Tuning an antibody Fv against the ribonuclease VapC

The surface of the bacterial ribonuclease VapC covered by this antibody Fv was mostly helical, with adjoining loops, and mixed hydrophobic side chains with polar and charged ones. The structures and binding outcomes described here all came from computation, and none was measured in an experiment.

Target sequence: MRVLLDTSVIVPALRGQQTLWERLQDVESAYLCVPVLAELLTGALRASNPPEAIAAVRQFASRFPPVLPCDEQTAALYAEIESHLRQQGTPIPVNDLWIAAVARQHHLLLATRDAHYERIPQLQVEVW

Starting design: VH: EVQLVESGPSLVKPSQTLSLTCSVTGDSITGHEENWIRKFPGNKLEFMGYILLKRNIFYKPSLKSRISITRDTSKNQYFLQLNSVTAEDTATYYCARWNLFTEGFFKLTTYWGQGTSVTVSS VL: DIQMTQTTSSLSASLGDGITISCRASQDIFYVLNWYQQKPDGTVKLLIYYARNLASGVPSRFSGSGSGTDYSLTISNLEQEDIATYFCQQIDPLPETFGGGTKLEIK

The predicted pose of the binder on its target:
Amino acid sequence: MRVLLDTSVIVPALRGQQTLWERLQDVESAYLCVPVLAELLTGALRASNPPEAIAAVRQFASRFPPVLPCDEQTAALYAEIESHLRQQGTPIPVNDLWIAAVARQHHLLLATRDAHYERIPQLQVEVW
Amino acid sequence: EVQLVESGPSLVKPSQTLSLTCSVTGDSITGHEENWIRKFPGNKLEFMGYILLKRNIFYKPSLKSRISITRDTSKNQYFLQLNSVTAEDTATYYCARWNLFTEGFFKLTTYWGQGTSVTVSS
Amino acid sequence: DIQMTQTTSSLSASLGDGITISCRASQDIFYVLNWYQQKPDGTVKLLIYYARNLASGVPSRFSGSGSGTDYSLTISNLEQEDIATYFCQQIDPLPETFGGGTKLEIK
């Protein structure tokens, strides 16, 4: 299976927890997207030693395929997802909309700790 | 304790394929990065590529047309193939594992094999 | 590819001295730099990761510094066991590249 990693499954690994690596044992490939990288870098800027935290995030990210960008197709999917969730009265954060849109665009299973993604149509989600 | 051991032929003829195995003991290879690095005569080091997952692979561009890195998680092994070798591929070949953050917040640990010397000669 | 330059290929120093080995990158590498020790028997050991962080089990007489394009490894109170070749490595952007190495000899 091919997965897109949400920030919530990555952050514990940056803190030394093994859960991500254990889950990745059965995964064929894993991807990062720009909204996730932005969240990781933002968190690194808040760390007690930001230069070293940024270097760690850069090394981690460099070990995956090129980070998936947001483009015009992503924007169209974002709008579709946001509209659907608004009609249901169940909004999610803006970055999560972008992450979900990237996952749908590339037909990736979204690996996350956040169950709120499960409400998104045409998105495969595993809660890790 | 994690240990890496390189194995394979010490002599390969020009134009043939160099095939090396990295055997890992003391921990599973799944979820961990494995790198192939070589040291030329004259002590210059060159990163060749890495594998993290079955298809999370990077090859140094200058080698990309002739390198392959794979793994077998059931055997806890990694494999390097280098096609169409020349005398310029004579080197000591290392496999190395990088444990990202396993010992704490933003910490890096590395494990290296002892290296295996490969000569490419007629 | 990023070129990593260690302008000093060999050094001689006395026991108890301090030395500094420089490593320059062809562009900013944002602390994504490691230092390695290779002993004469060929064994390789991580000394410093992400420019400034001491690796597990490495004596505190080793330290790393620098930013941008210019990085340094400092060894204080040199001991006989420090006879080795020292390499810097940048890790991002790919491909990873190594400096040419600095061979340290103790008089």
């Amino acid at each position: 299976m091919r997965v897109l990693l949400d920030t919530s499954v990555i952050v514990p690994a940056l803190r030394g927890q093994q859960t991500l690596w254990e889950r990745l044992q059965d995964v064929e490939s894993a991807y990062l997207c720009v909204p996730v990288l932005a969240e990781l870098l933002t968190g690194a800027l808040r760390a007690s030693n930001p230069p070293e935290a940024i270097a760690a995030v850069r090394q981690f990210a460099s070990r995956f395929p090129p980070v998936l960008p947001c483009d015009e197709q992503t924007a169209a999917l974002y709008a579709e997802i946001e509209s659907h969730l608004r009609q249901q009265g169940t909004p999610i954060p803006v970055n999560d909309l972008w992450i979900a849109a990237v996952a749908r665009q590339h037909h990736l299973l979204l690996a996350t700790r956040d169950a709120h993604y499960e409400r998104i149509p045409q998105l495969q989600v595993e809660v890790w | 304790e994690v240990q890496l051991v390189e194995s394979g032929p010490s002599l390969v003829k020009p134009s043939q394929t160099l095939s090396l195995t990295c055997s890992v003991t003391g921990d599973s290879i799944t979820g961990h990065e494995e790198n192939w690095i070589r040291k030329f005569p004259g002590n210059k080091l060159e990163f060749m590529g890495y594998i993290l997952l079955k298809r999370n692979i990077f090859y140094k561009p200058s080698l990309k047309s002739r390198i392959s890195i794979t793994r077998d998680t059931s055997k806890n092994q990694y494999f390097l193939q280098l096609n169409s070798v020349t005398a310029e591929d004579t080197a000591t070949y290392y496999c190395a594992r990088w444990n990202l953050f396993t010992e704490g917040f933003f910490k890096l640990t590395t494990y290296w094999g002892q290296g295996t010397s490969v000569t490419v000669s007629s | 590819d990023i070129q990593m330059t260690q302008t000093t290929s060999s050094l001689s120093a006395s026991l108890g001295d301090g030395i500094t080995i420089s490593c320059r990158a062809s562009q900013d590498i944002f602390y994504v730099l490691n230092w390695y020790q290779q002993k004469p028997d060929g064994t390789v050991k991580l000394l410093i990761y992400y420019a400034r962080n001491l690796a597990s089990g490495v004596p505190s007489r080793f330290s790393g510094s620098g930013s941008g394009t210019d990085y340094s490894l400092t060894i204080s109170n040199l001991e006989q066991e420090d006879i080795a070749t020292y390499f810097c490595q940048q890790i991002d952007p790919l491909p990873e590249t190594f400096g040419g190495g600095t061979k340290l000899e103790i008089k």

Numbering runs sequentially along each chain. Binder residues are marked VH or VL, and all others belong to the target. Each trial was compared with the parent sequence, the best design up to that point.

Trial 1 changed VH Thr30 to Lys in CDR-H1, where the threonine rested against target Gln25. The mutation was predicted to be helpful and was kept. Lysine still lay against Gln25, so its own contacts did not explain the gain. Elsewhere, VH Asn35 gained a hydrogen bond to Arg63 and CDR-H3 shifted its contacts.

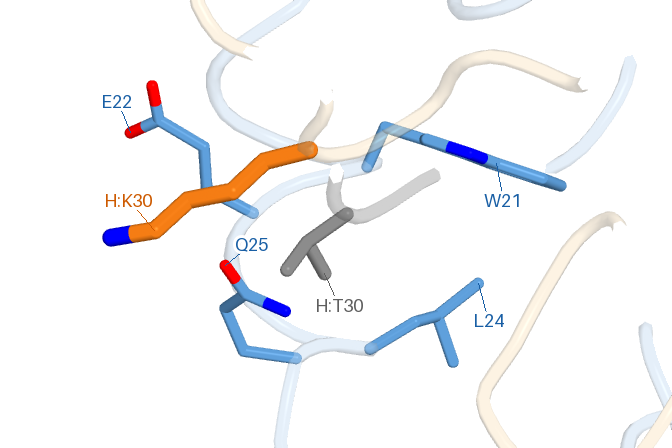
VH Thr30 to Lys near target Trp21 and Gln25, with the old side chain gray, the new one orange and target residues blue. Throughout, dashed lines are the polar contacts of just the one model drawn; the discussion ignores those that don't recur across predictions.

Trial 2 combined VH Asn35 to Asp, VH Leu52 to Gln, VH Trp98 to Gln and VL Asp92 to Gln. VH Asn35 had hydrogen-bonded to Arg63, VH Leu52 had packed against Arg63 and Phe64, and VH Trp98 had grazed Gln59 and Arg63. VL Asp92 had touched Ser62 and formed a salt bridge with Arg58. The variant scored far below the parent sequence. VH Asp35 paired with Arg63 and VH Gln98 bonded to Gln59, but VH Gln52 made little contact and VL Gln92 offered Arg58 no charge. Those losses probably outweighed the new bonds.

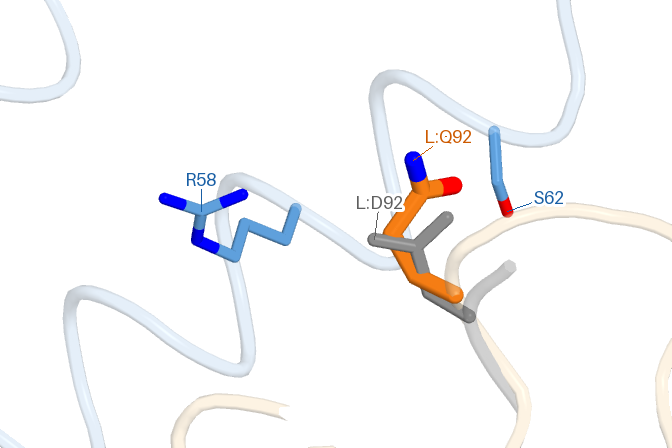
VL Asp92 to Gln beside target Arg58 and Ser62.

Trial 3 took VH Asn56 to Tyr in CDR-H2, replacing a hydrogen bond donor to the Ala30 backbone. The mutation was predicted to be harmless but no improvement, and was not kept. The ring lay against Ser29, Ala30 and Phe64, apparently making up for the lost bond.

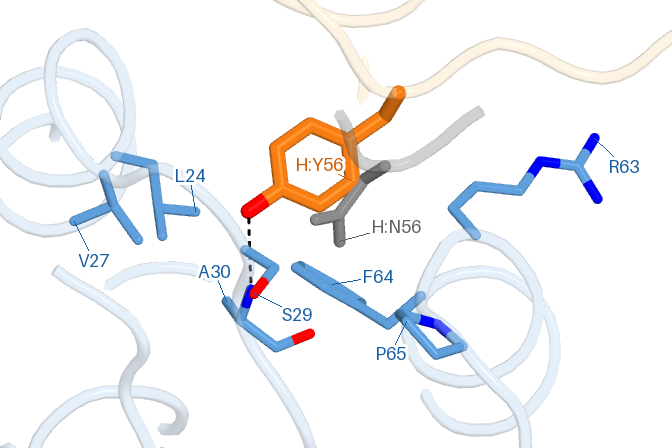
VH Asn56 to Tyr with target Ser29, Ala30 and Phe64.

Trial 4 paired VH Phe101 to Tyr with VL Ile91 to Glu. The phenylalanine, in CDR-H3, had nestled among Ala13, Leu14, Trp21 and Phe60, while the isoleucine, in CDR-L3, had touched Gln59. Together they were predicted to weaken binding. VL Glu91 added a salt bridge to Arg63, but VH Tyr101 sat against Gln18 and Trp21 instead. Its hydroxyl may have suited the hydrophobic patch poorly.

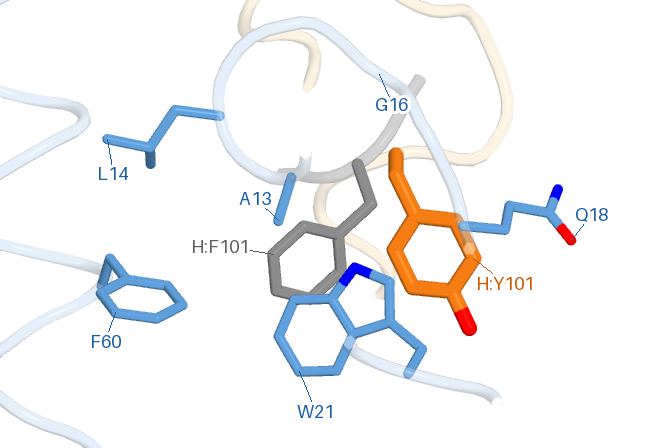
VH Phe101 to Tyr with target Leu14, Gln18, Trp21 and Phe60.

Trial 5 changed VH Phe101 to Leu, at the same hydrophobic patch. It scored level with the parent sequence, and phenylalanine stayed. Leucine preserved the packing and added a backbone hydrogen bond to Gln18, suggesting that nonpolar bulk mattered more here than an aromatic ring.

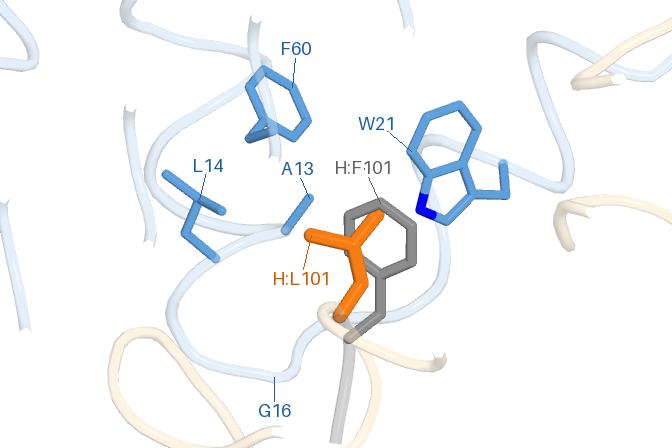
VH Phe101 to Leu with target Ala13, Leu14, Trp21 and Phe60.

Trial 6 made VH Phe105 to Tyr and VL Glu96 to Ser. The former had leaned on Leu14 and Arg15, and the latter had formed a salt bridge with Arg63. This pair was predicted to be harmful. Neither replacement held a lasting contact with the target, so either loss could have been responsible.

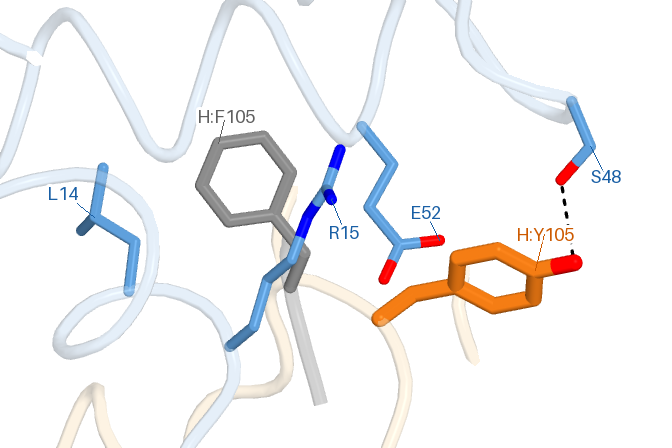
VH Phe105 to Tyr near target Leu14 and Arg15.

Trial 7 combined VH Phe105 to Gly with VL Phe30 to Tyr, whose original rings had covered Leu14 and Arg15, and Arg58, respectively. The variant scored above the parent sequence and replaced it. VH Gly105 made a backbone-to-backbone hydrogen bond with Leu14, and VL Tyr30 stayed on Arg58. Glycine's flexibility may have let the loop settle closer, although the two effects were not separated.

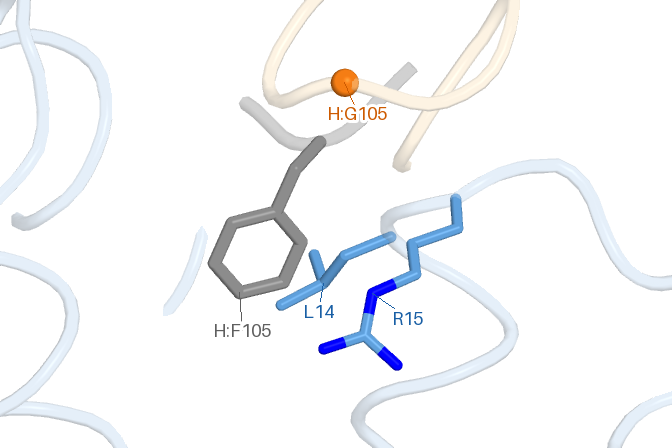
VH Phe105 to Gly near target Leu14 and Arg15.

Trial 8 changed VH Asn56 to Ser. In this parent sequence, the asparagine bonded to the backbones of Ala30 and Arg63. Binding was predicted to weaken. Serine only brushed Arg63, and was probably too short to keep those bonds or to compensate by packing as tyrosine had.

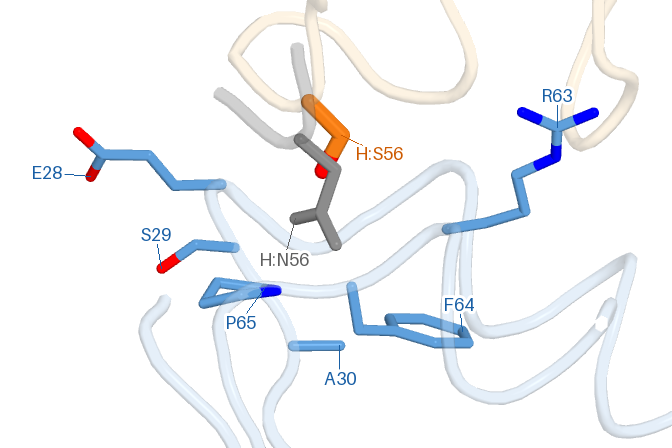
VH Asn56 to Ser with target Ala30 and Arg63.

Trial 9 joined VL Tyr31 to Gly with VL Glu96 to Phe, at positions that had packed against Pro51 and paired with Arg63, respectively. The result scored below the parent sequence. VL Gly31 lost touch with the target, and VL Phe96 lay against Arg63 without neutralizing it. Lost packing and lost charge pairing were both plausible causes.

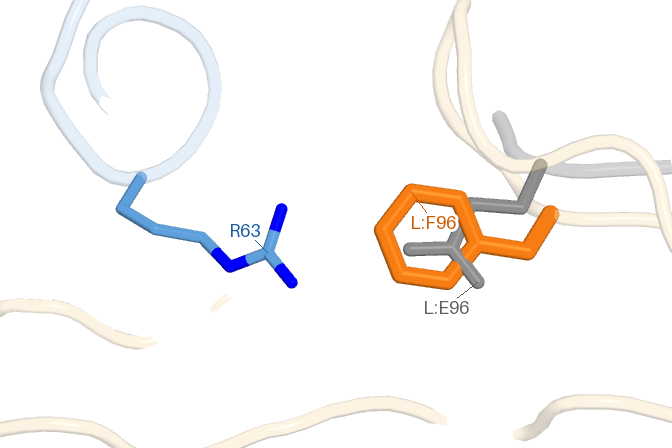
VL Glu96 to Phe beside target Arg63.

Trial 10 brought together VH Gly31 to Asn, VH Asn56 to Ile, VL Ile91 to Glu and VL Glu96 to Phe. VH Gly31 had skimmed Trp21, VH Asn56 had bonded to the Ala30 and Arg63 backbones, VL Ile91 had touched Gln59, and VL Glu96 had paired with Arg63. The set was predicted to strengthen binding, and all four were carried forward. VH Asn31 hydrogen-bonded to Gln25, while VH Ile56 made only slight contact. VL Glu91 bonded to Gln59 and Ser62 and took over the salt bridge to Arg63, against which VL Phe96 packed. Both VL mutations had appeared separately in losing variants. Together they may have worked by relocating the negative charge while adding a nonpolar face, though no trial isolated the pair.

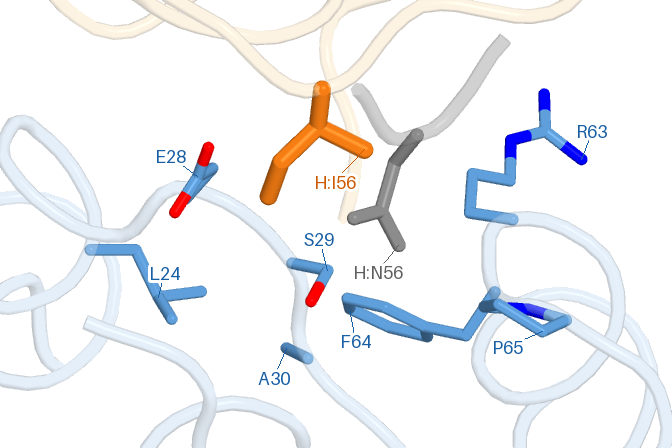
VH Asn56 to Ile with target Leu24, Ala30, Arg63 and Phe64.

Trial 11 changed VH Leu52 to Asn in CDR-H2, where leucine now packed against Trp21 and Arg63. This was predicted to be very harmful. Asparagine hardly reached Trp21, and neighboring VH Leu53 and VH Lys54 lost contacts too. As with glutamine earlier, a polar amide seemed a poor substitute for leucine against an indole ring and an arginine's hydrocarbon stem.

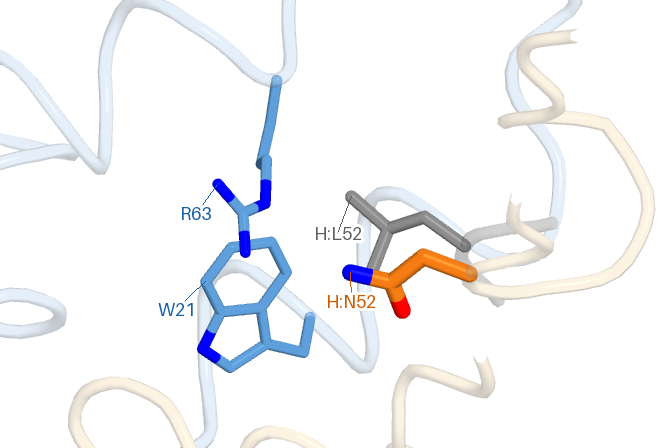
VH Leu52 to Asn with target Trp21 and Arg63.

Trial 12 took VL Leu94 to Pro in CDR-L3, where leucine touched Ser62. The mutation was predicted to be helpful and entered the parent sequence. Proline kept the same contact, which left the gain unexplained, though it may have stiffened the loop.

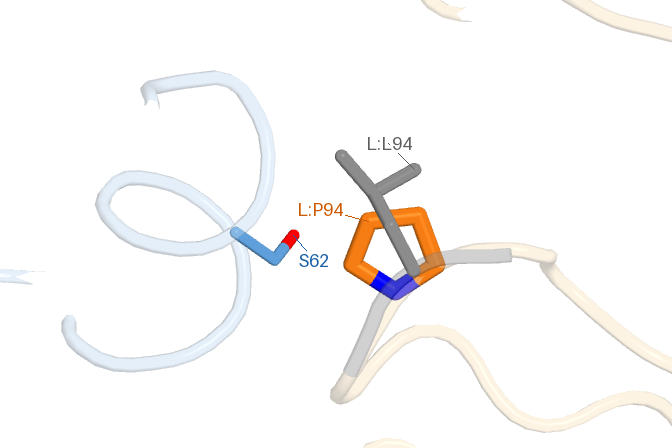
VL Leu94 to Pro beside target Ser62.

Trial 13 changed VH Arg55 to Phe, where the arginine bonded to the Asp26 backbone. Predicted binding was essentially unchanged, and arginine was retained. Phenylalanine rested on Val27 and Glu28, apparently an even trade of bonding for packing.

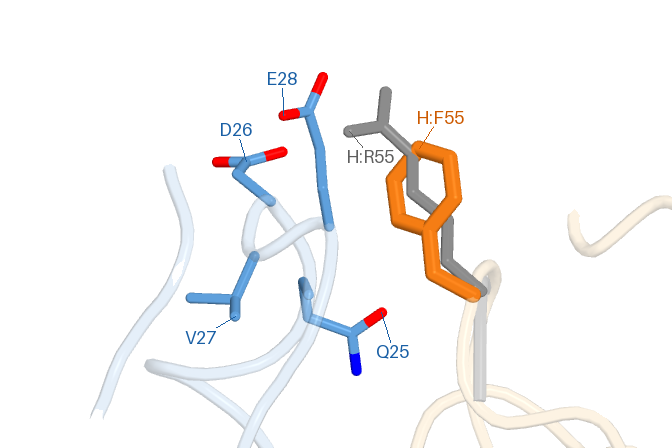
VH Arg55 to Phe with target Asp26, Val27 and Glu28.

Trial 14 combined VH Ile56 to Trp, VH Trp98 to Arg, VH Phe101 to Met and VL Asp92 to Arg. VH Ile56 had grazed Leu24, Arg63 and Phe64, and VH Trp98 had brushed Arg63. VH Phe101 had packed against Leu14, Ala56 and Phe60, and VL Asp92 had paired with Arg58. The variant scored below the parent sequence. VH Trp56 gained packing, but VH Met101 shifted to Trp21. Despite new hydrogen bonds, VH Arg98 sat near Arg63 and VL Arg92 near Arg58, so charge repulsion probably contributed.

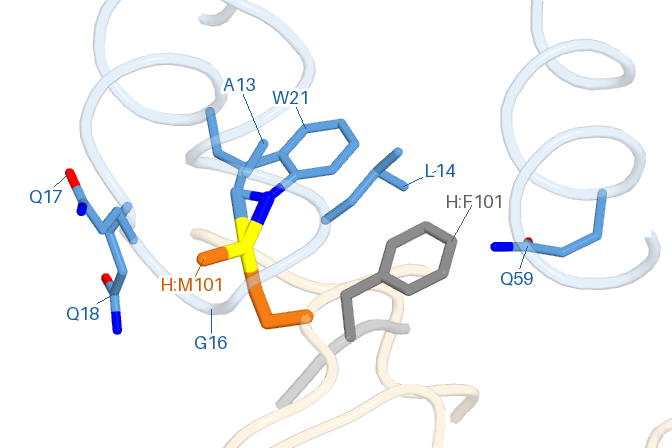
VH Phe101 to Met with target Leu14, Trp21 and Gln59.

The best design came from trial 12 and scored far above the start, with a confidently predicted interface. It carried VH Lys30, Asn31, Ile56 and Gly105, and VL Tyr30, Glu91, Pro94 and Phe96.

Final design: VH: EVQLVESGPSLVKPSQTLSLTCSVTGDSIKNHEENWIRKFPGNKLEFMGYILLKRIIFYKPSLKSRISITRDTSKNQYFLQLNSVTAEDTATYYCARWNLFTEGGFKLTTYWGQGTSVTVSS VL: DIQMTQTTSSLSASLGDGITISCRASQDIYYVLNWYQQKPDGTVKLLIYYARNLASGVPSRFSGSGSGTDYSLTISNLEQEDIATYFCQQEDPPPFTFGGGTKLEIK

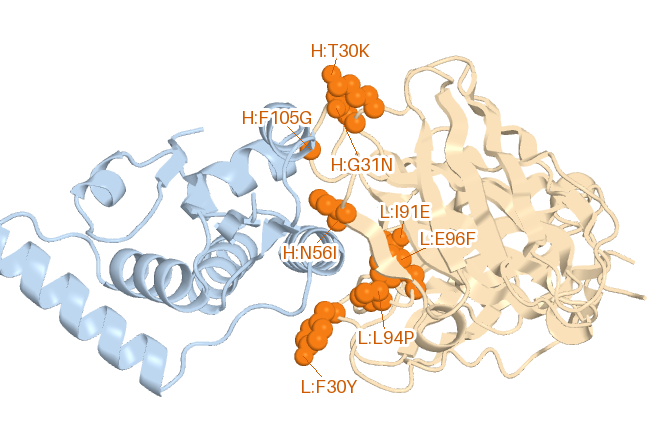
The final complex, with the target pale blue, the binder pale orange and side chains differing from the start as orange spheres.

The predictions favored a binder that met the target's arginines with acids and packing: VH Glu33 and VL Glu91 paired with Arg63, flanked by VH Tyr50 and VL Phe96, while VL Asp92 and VL Tyr30 engaged Arg58. They also favored nonpolar side chains at VH 52, against Trp21, and at VH 101, where Phe or Leu covered Leu14 and Phe60. VH Phe106, VL Tyr31 and VL Tyr50 packed along the helix from Pro51 to Gln59, and VH Lys30 and VH Asn31 hydrogen-bonded to Gln25. The clearest things to avoid were Asn at VH 52 and Ser at VH 56. Evidence from combined mutations also argued against Tyr at VH 101, removing acids without replacement, and placing positive charge beside Arg58 or Arg63.